# Designing a minibinder against stage II sporulation protein E

The target is stage II sporulation protein E from Chloroflexota.

Target sequence: MVVVEVAVAKASKYAMRESGDSVEVVERPRGGLSIVMVDGQRSGRSAKAISNLAVRKAISLLAEGVRDGAVARAAHDYLRTERGGQVSAELTLISIDLETKTIVVTRNSQCPVLVAETPAPAAPAYTWRALDAPAEVVGVHNRARPVIAEWPLTPAQTLVAFTDGVLHAGERRGRTLDVRAVLEQQAARLAGPAQELADALLAEALAADDGRPGDDTTVVVVRVADRPDLEGPEVRRMAVTFPIGYL

Starting binder: GYSRQTFSARDDDPDEAWRRGARLARKIKRVFEDFSYDSGEAINLTLVIEYRAATGKISVDVTSNLSSDELRDLLLGSDDLAEFFDFFRLEAS

The predicted pose of the binder on its target:
């Protein structure tokens, strides 16, 4: 049985009571799930209101079976209409589609999605690749074309997505965090719980900013694994951990 | 410490059962977001949705760093969750 594990690690911008980043998970109508992460412009509750508009529109459409690219375009149109083109958001959509047996990543964000895959032979050697083609934000321009990557669903894949707080961690100290290098140092965690990897990357981002993040900081880890130990009757299971509030 | 509460129900329609469980989980997340903002407490919330076709059982497990009494009071006292108690039961802890 294929299992999808989703882990979220978050910290608010320094001195803010609430992160403006939103993460939601929704089941797809013909099997699988989608994860939507939105980083709203501004900060605090204002940013949260912005990100909620986009993320809630996206999950409503995903639940109806709308294709991922169209979901991103509709979230753009909705945010633009609701806020008069005055505010933007960055959107990342990760879908595990059991009907087509594909993984689909849709981005309207400058933040990459990093993917770890196990080579066919064995053991712990992982190959990382980056989905980092430039993409426009949602909510402001007449159009916001998403960048879409799609590949076959196979077990032993880990996807790491994050918001600008990770991407820019360490910049005010003259040394931007090397996210790829951090993940390579954490390779042993690719076999363990997704939450441990998410927490480790968040901790490195916070340390790069001396515990005072300059922006809302969110890490999402999506892991696809084969769980033959769950061979009982048909079981659907989803487990998601959300950090809520400031640490 | 962590505390856990489980919502459960039965439905022989797996897609409808799952949709109801997923909707409940999303509303629970909102309830915890509002609680955290109002109280100033940081929450680590784990939601597990499970459907078993053999039994028709749908469950939503809620685990957080709140005490057992706080968790139960929050879940039972929220107006946003009241609509779900026609279908789900909150299991005795």
């Amino acid at each position: 049985m294929v299992v999808v594990e989703v882990a979220v690690a978050k910290a608010s911008k320094y001195a803010m009571r609430e992160s403006g980043d939103s993460v939601e998970v929704v089941e797809r109508p013909r099997g699988g799930l989608s994860i939507v992460m939105v980083d709203g412009q501004r900060s605090g509750r204002s940013a949260k209101a912005i990100s909620n508009l986009a993320v809630r529109k996206a999950i409503s459409l995903l639940a109806e079976g709308v294709r991922d690219g169209a979901v991103a375009r509709a979230a753009h149109d909705y945010l633009r209409t609701e806020r008069g083109g005055q505010v933007s958001a960055e959107l990342t959509l990760i879908s595990i589609d059991l009907e087509t047996k594909t993984i689909v990543v849709t981005r309207n964000s400058q933040c990459p999605v990093l993917v770890a895959e196990t080579p066919a032979p064995a053991a712990p050697a992982y190959t990382w690749r980056a989905l980092d083609a430039p993409a426009e934000v949602v909510g402001v321009h007449n159009r916001a074309r998403p960048v879409i990557a799609e590949w076959p669903l196979t077990p032993a894949q880990t996807l790491v997505a994050f918001t600008d707080g990770v991407l820019h961690a360490g910049e005010r100290r003259g040394r931007t965090l090397d996210v790829r290098a951090v993940l390579e140092q954490q390779a042993a965690r690719l076999a363990g719980p997704a939450q441990e990897l998410a927490d480790a990357l968040l901790a490195e981002a916070l340390a790069a900013d001396d515990g005072r993040p300059g922006d809302d900081t969110t890490v999402v880890v999506v892991r696809v694994a084969d769980r033959p130990d769950l061979e009982g009757p048909e079981v659907r299971r989803m487990a998601v951990t959300f950090p809520i509030g400031y640490l | 410490g962590y505390s856990r509460q489980t919502f459960s129900a039965r439905d022989d329609d797996p897609d409808e059962a799952w949709r109801r469980g997923a909707r409940l989980a999303r509303k629970i997340k909102r309830v915890f977001e509002d609680f955290s903002y109002d109280s100033g407490e940081a929450i680590n919330l784990t939601l597990v949705i499970e459907y078993r076709a053999a039994t028709g059982k749908i469950s939503v497990d809620v685990t957080s760093n709140l005490s057992s009494d706080e968790l139960r009071d929050l879940l039972l006292g929220s107006d946003d969750l009241a609509e779900f108690f026609d279908f789900f039961r909150l299991e005795a802890s």

All structures here are computer models, and every effect on binding is predicted from them rather than measured.

## 1. Proline 14 to alanine and arginine 30 to histidine

Changing binder proline 14 to alanine and arginine 30 to histidine leaves predicted binding about the same. Both sit in the first helix, where residue 14 only grazes target Arg236 either way. His30 removes a positive charge from beside target Arg56 and hydrogen-bonds to target Glu24.

Changes nearby may cancel that benefit: binder Glu33 loses its salt bridge to target Lys48 and approaches the like-charged Glu24, while binder Tyr37 loses a backbone hydrogen bond to target Arg17. The starting design remains the parent.

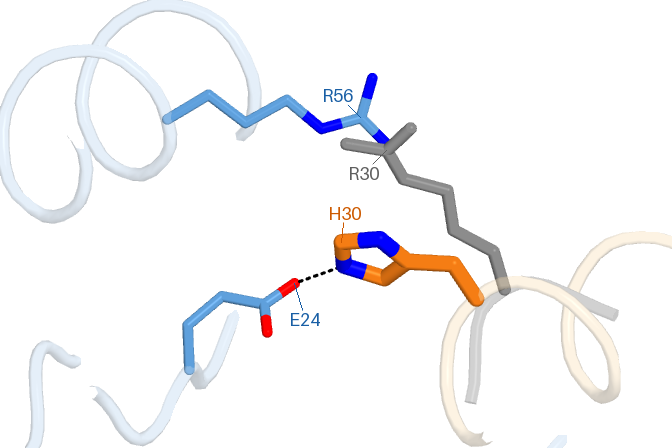
Arginine 30 to histidine, with the old side chain in gray, the new one in orange, and target Glu24 and Arg56 in blue. Dashes in these pictures mark polar contacts in a single prediction; a bond that most other predictions lack is treated as absent in the text.

## 2. Asparagine 44 to glutamate

Substituting asparagine 44 to glutamate, in the binder's second strand, is predicted to be harmless but no real help. Asparagine brushes target Thr241, Phe242 and Pro243, whereas the longer glutamate settles against Thr241. Binder Tyr37 meanwhile loses contact with target Glu18. The trade looks even, and the parent stays.

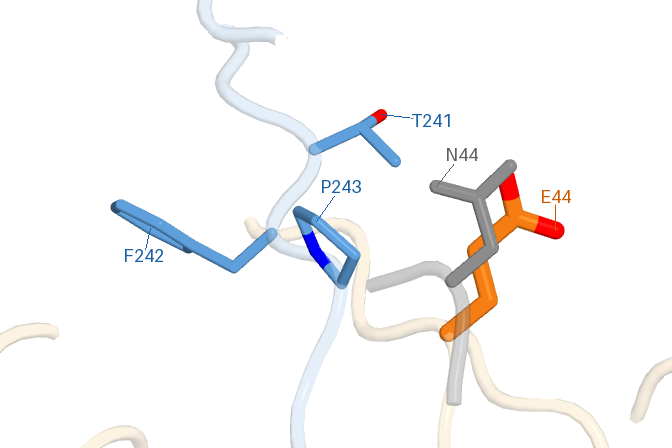
Asparagine 44 to glutamate, beside target Thr241, Phe242 and Pro243.

## 3. Leucine 45 to phenylalanine

Leucine 45 to phenylalanine is expected to reduce affinity. In the parent, this strand residue pairs its backbone with target Phe242 and rests against target Ile244. The candidate cannot be placed reliably on the target, so its contacts are unknown, but a rigid ring may be too bulky here. Leucine is kept.

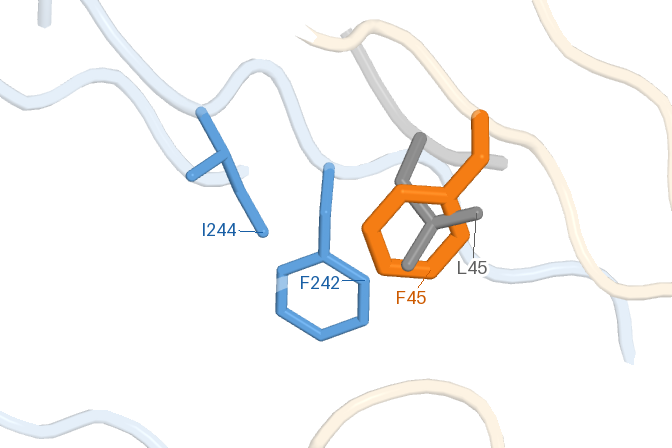
Leucine 45 to phenylalanine, with target Phe242 and Ile244.

## 4. Alanine 22 to valine

With alanine 22 to valine, predicted binding is weaker. Ala22, in the binder's first helix, has no consistent target contact, and the candidate's position is uncertain, so contacts do not explain the result. A branched side chain may crowd its surroundings in this parent. The candidate is set aside.

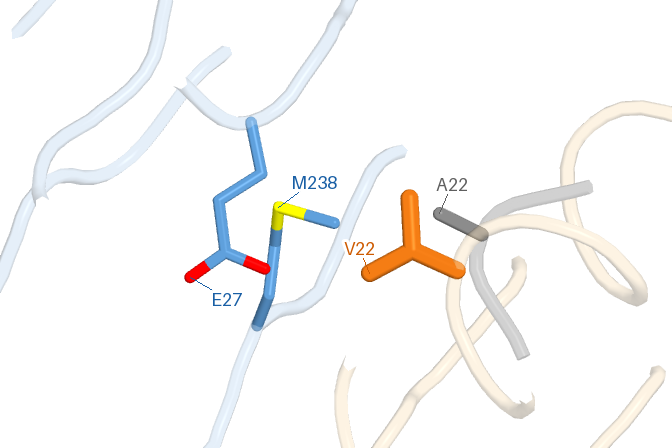
Alanine 22 to valine, with target Glu27 and Met238.

## 5. Aspartate 15 to glutamine and glycine 40 to tyrosine

Together, aspartate 15 to glutamine and glycine 40 to tyrosine are predicted to destabilize the complex severely. The parent's helical Asp15 forms a salt bridge with target Arg236, which neutral glutamine cannot reproduce. Its Gly40 lies in a loop skimming target Tyr246, where a large ring could cost room or flexibility. No dependable bound arrangement emerges, either substitution could be responsible, and neither is kept.

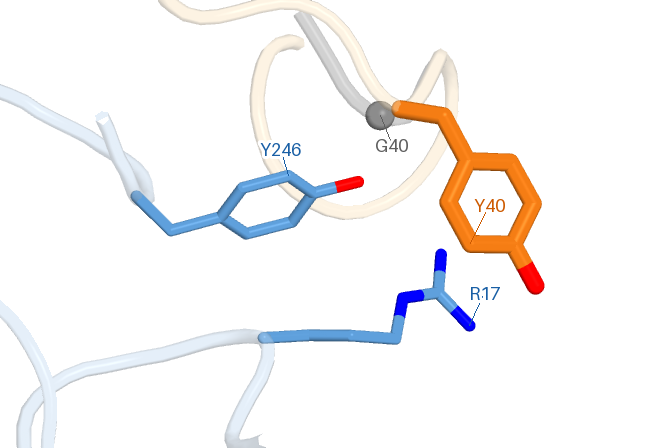
Glycine 40 to tyrosine, overlaid on the parent's pose, with target Arg17 and Tyr246.

## 6. Leucine 45 to lysine and alanine 54 to asparagine

This candidate combines leucine 45 to lysine with alanine 54 to asparagine, and predicted binding is far weaker. Its placement is unresolved, but lysine would put a charge where leucine meets the hydrophobic target Ile244. Binder Ala54 is a loop residue without a lasting target contact. That makes lysine the likelier cause, though the pair cannot prove it. Both are dropped.

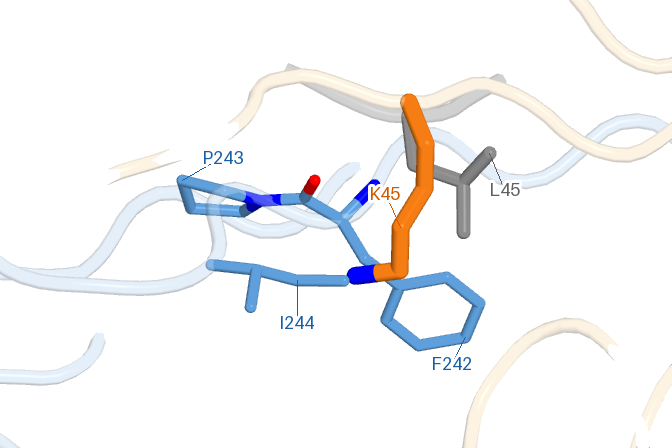
Leucine 45 to lysine, overlaid on the parent's pose, with target Phe242, Pro243 and Ile244.

## 7. Leucine 45 to methionine and alanine 53 to glycine

Pairing leucine 45 to methionine with alanine 53 to glycine is predicted to diminish binding sharply. In the parent, loop residue Ala53 lies against target Glu234, and their backbones hydrogen-bond. Glycine removes the methyl group and frees the backbone, while methionine is more flexible than the leucine beside target Ile244. Both ends of the strand pairing might loosen, although there is no trustworthy model of the complex to confirm it. The parent is unchanged.

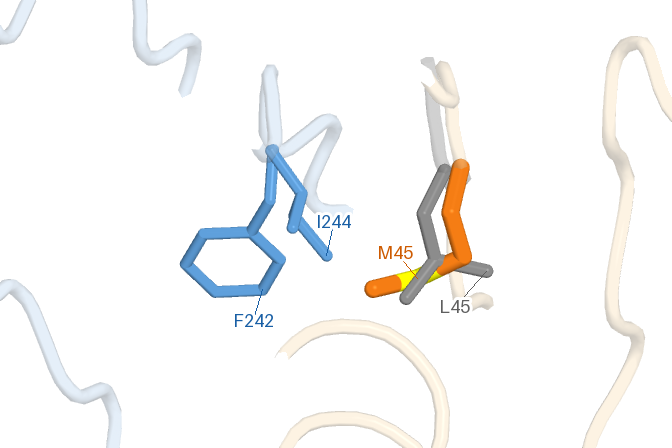
Leucine 45 to methionine, overlaid on the parent's pose, with target Phe242 and Ile244.

## 8. Isoleucine 49 to valine

Isoleucine 49 to valine is expected to enhance affinity greatly. This strand position keeps its backbone hydrogen bond and side-chain contact with target Met238, and the differences appear in the binder's helix. Binder Trp18 leaves target Glu27 to lie against target Gly31 and hydrogen-bond to the backbone of target Gly32. Binder Asp15 gains contact with target Arg30, while the binder's own Arg30 stops pressing against target Arg56.

Valine keeps the branching that suits a strand but is one carbon smaller, which plausibly lets the helix seat better. This candidate becomes the parent.

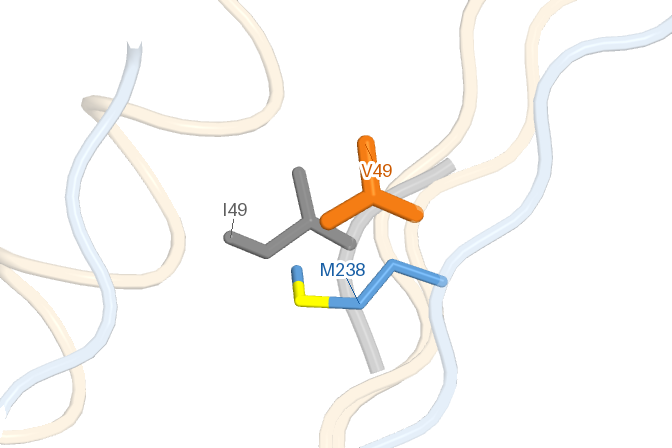
Isoleucine 49 to valine, beside target Met238.

## 9. Alanine 42 to proline

Predicted binding is essentially unchanged by alanine 42 to proline. Alanine in this binder loop just reaches target Ile244, and proline adds only glancing contacts with target Gly245 and Tyr246. The loop seems to tolerate a stiffer residue without profiting from it, and proline is not carried forward.

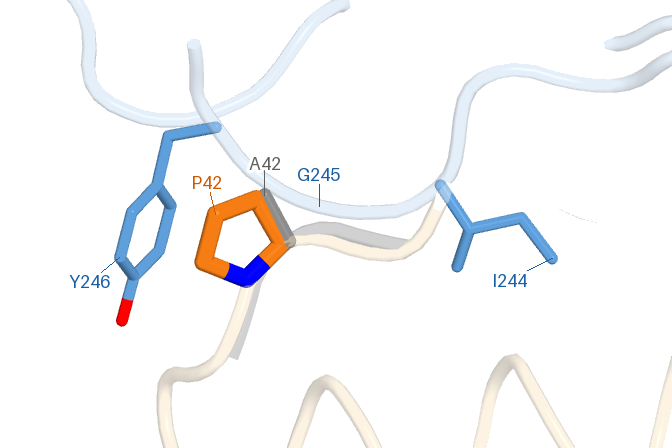
Alanine 42 to proline, with target Ile244, Gly245 and Tyr246.

## 10. Glutamate 41 to aspartate and alanine 53 to methionine

The combination of glutamate 41 to aspartate and alanine 53 to methionine is predicted to be very harmful. Both loop positions keep their contacts: residue 41 still grazes target Ile244, and residue 53 still touches and pairs with target Glu234.

The helix, however, shifts. Binder Trp18 returns from target Gly31 and Gly32 to Glu27, and binder Asp15 loses target Arg30. New contacts of binder Tyr37 with target Arg45 and binder Glu50 with target Val235 apparently cannot compensate. This supports the importance of Trp18's seating without showing which substitution disturbs it. Neither is kept.

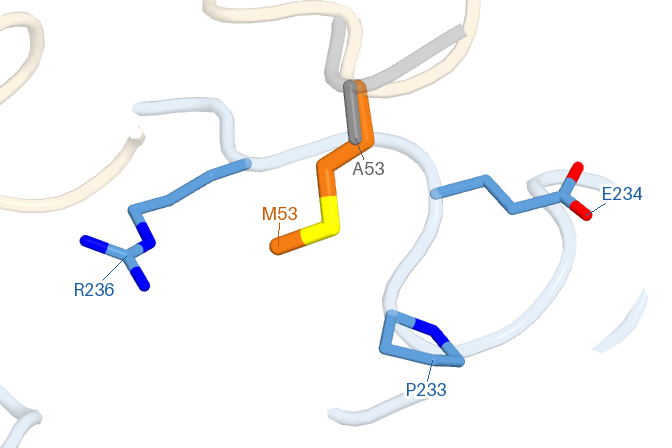
Alanine 53 to methionine, with the parent overlaid on the new pose, near target Pro233, Glu234 and Arg236.

## 11. Alanine 22 to valine and asparagine 44 to glutamate

Applied together, alanine 22 to valine and asparagine 44 to glutamate are predicted to boost binding. In this parent Ala22 already touches target Glu27, and valine extends that contact to the hydrophobic target Val26. Binder Glu44 rests against target Thr241, and binder Trp18 fits more closely against target Gly32.

In the starting design, Val22 is unfavorable and Glu44 neutral. The smaller Val49 may now leave room for Val22, although this candidate isolates neither substitution. Both join Val49 in the new parent.

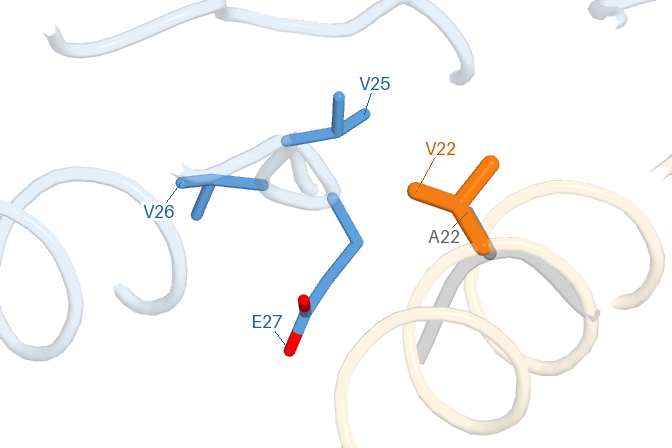
Alanine 22 to valine, with target Val25, Val26 and Glu27.

## 12. Leucine 45 to lysine

On its own, leucine 45 to lysine is expected to reduce affinity drastically. The parent's leucine pairs with target Phe242 and covers target Ile244, whereas the candidate finds no well-defined binding position. Burying a charge is probably costly. Since phenylalanine and the methionine-containing pair also fare poorly, shape seems to matter alongside hydrophobicity. Leucine stays.

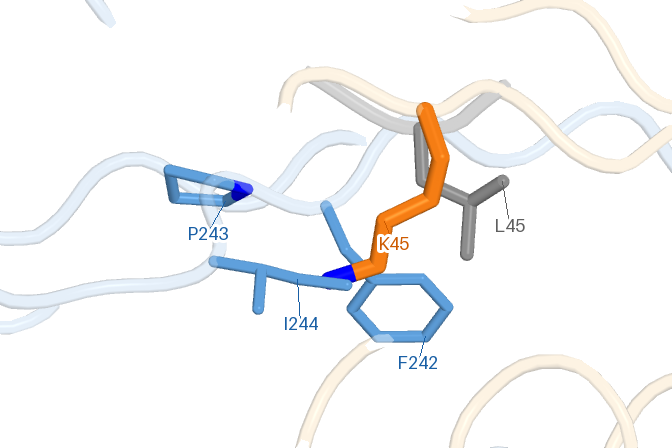
Leucine 45 to lysine, superimposed on the parent's pose, beside target Phe242, Pro243 and Ile244.

## 13. Tryptophan 18 to alanine

Tryptophan 18 to alanine is predicted to destabilize the complex greatly. The binder's indole ring spans target Gly31, Gly32, Arg236, Arg237 and Met238, and donates a hydrogen bond to the Gly32 backbone. Alanine can neither fill that space nor supply that bond, which likely explains why the candidate has no convincing docked position. Tryptophan is retained.

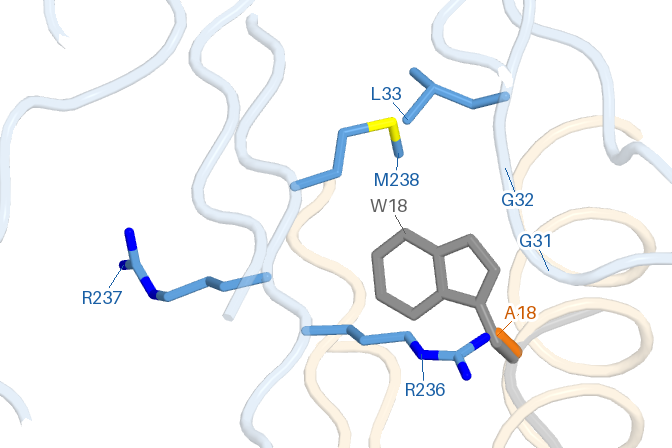
Tryptophan 18 to alanine, overlaid on the parent's pose, with target Gly31, Gly32, Leu33, Arg236, Arg237 and Met238.

## 14. Valine 49 to isoleucine

Changing valine 49 to isoleucine makes predicted binding much weaker. Valine fits against target Met238, but with the extra carbon the binder can no longer be placed with confidence. Candidate 4 also combines Val22 with Ile49 and is similarly unresolved, suggesting that these binder positions share limited space. The parent keeps valine.

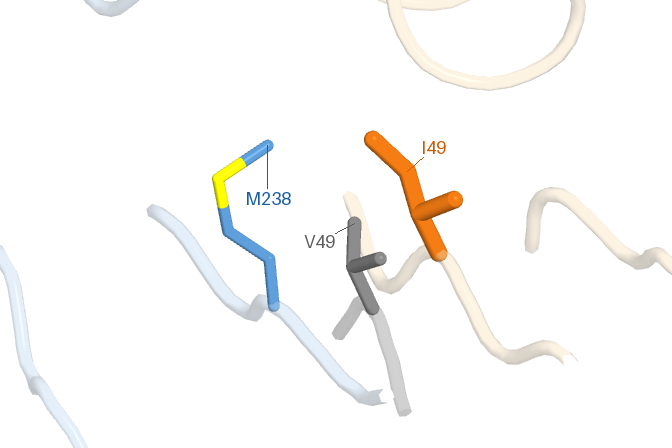
Valine 49 to isoleucine, beside target Met238.

## 15. Glutamate 33 to arginine

Glutamate 33 to arginine is predicted to diminish binding steeply. The parent's helical Glu33 touches target Ile244 and sits near the like-charged target Glu24, so charge reversal looks attractive on paper. Those contacts do not explain the loss, and the candidate's placement is uncertain. Arginine might be too long, or be repelled by target Lys48. Glutamate stays.

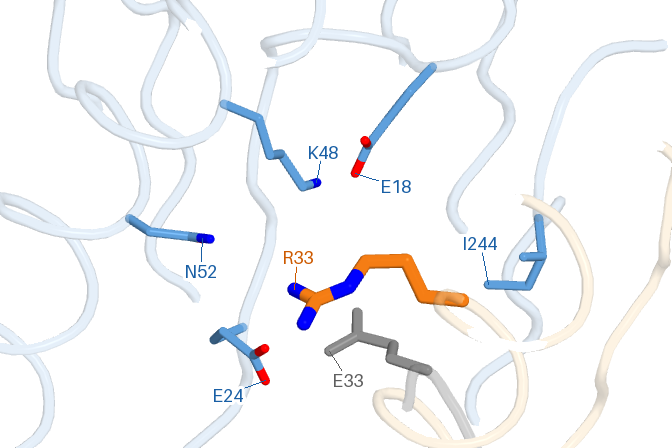
Glutamate 33 to arginine, with target Glu18, Glu24, Lys48, Asn52 and Ile244.

## 16. Arginine 26 to leucine and glutamate 44 to leucine

With arginine 26 to leucine and glutamate 44 to leucine, expected affinity falls a long way. The parent's helical Arg26 lies against target Val26 and Ile59 and forms a salt bridge with target Glu27. Leu26 touches target Val25 and Val26 but gives up Ile59 and the bridge. Binder Leu44 keeps target Thr241 and adds Pro243.

Binder Asp15 also loses target Arg30, and binder Trp18 loses target Gly31 and its hydrogen bond to Gly32. Arg26 may help hold the helix in place, but its effect is not isolated. Both substitutions are discarded.

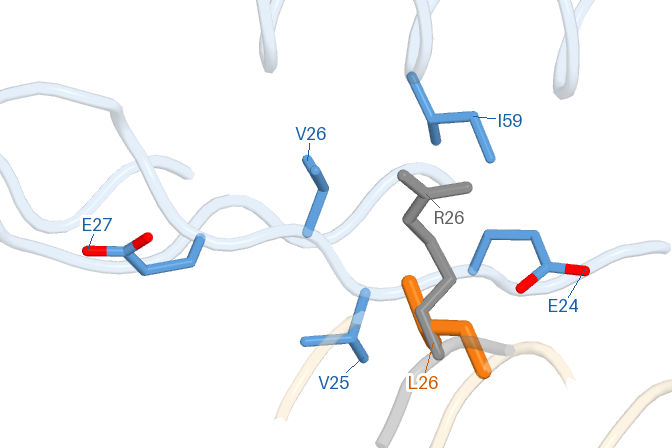
Arginine 26 to leucine, with target Glu24, Val25, Val26, Glu27 and Ile59.

## What this target wants from a binder

The best design is candidate 11, carrying alanine 22 to valine, asparagine 44 to glutamate and isoleucine 49 to valine. Its modelled interface is confident, and its predicted binding is far stronger than the starting design's.

Final binder: GYSRQTFSARDDDPDEAWRRGVRLARKIKRVFEDFSYDSGEAIELTLVVEYRAATGKISVDVTSNLSSDELRDLLLGSDDLAEFFDFFRLEAS

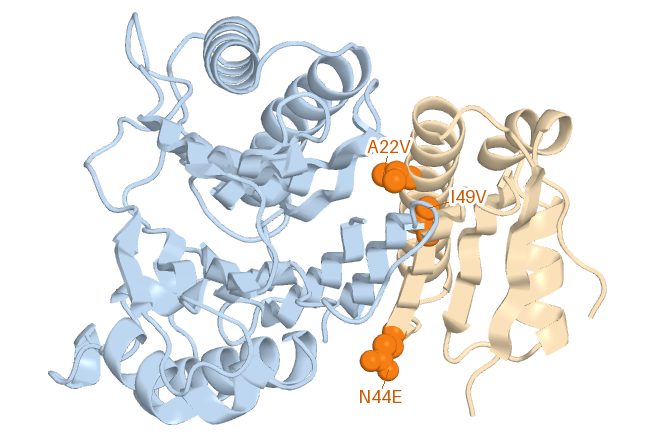
The final complex, with the target in pale blue, the binder in pale orange, and side chains that differ from the start as orange spheres.

The predictions favor a binder whose residues 43 to 53 pair backbone to backbone with the target stretch from Ile244 to Glu234. Along it they prefer leucine at 45, against target Ile244, and a compact valine at 49, against target Met238. Binder positions 42 and 44 appear more forgiving, accepting proline and glutamate respectively.

On the binder's helix, they favor tryptophan at 18, seated against target Gly31 and Gly32, and valine at 22 when accompanied by Val49 and Glu44. Aspartate at 15 and arginine at 26 complement target Arg236 and Glu27, though the evidence for each comes from paired substitutions.

The predictions argue against a positive charge or an aromatic ring at binder position 45, a small residue at 18, isoleucine at 49 and arginine at 33. They also disfavor changes, even in distant loops, that draw Trp18 away from the target's Gly31 and Gly32.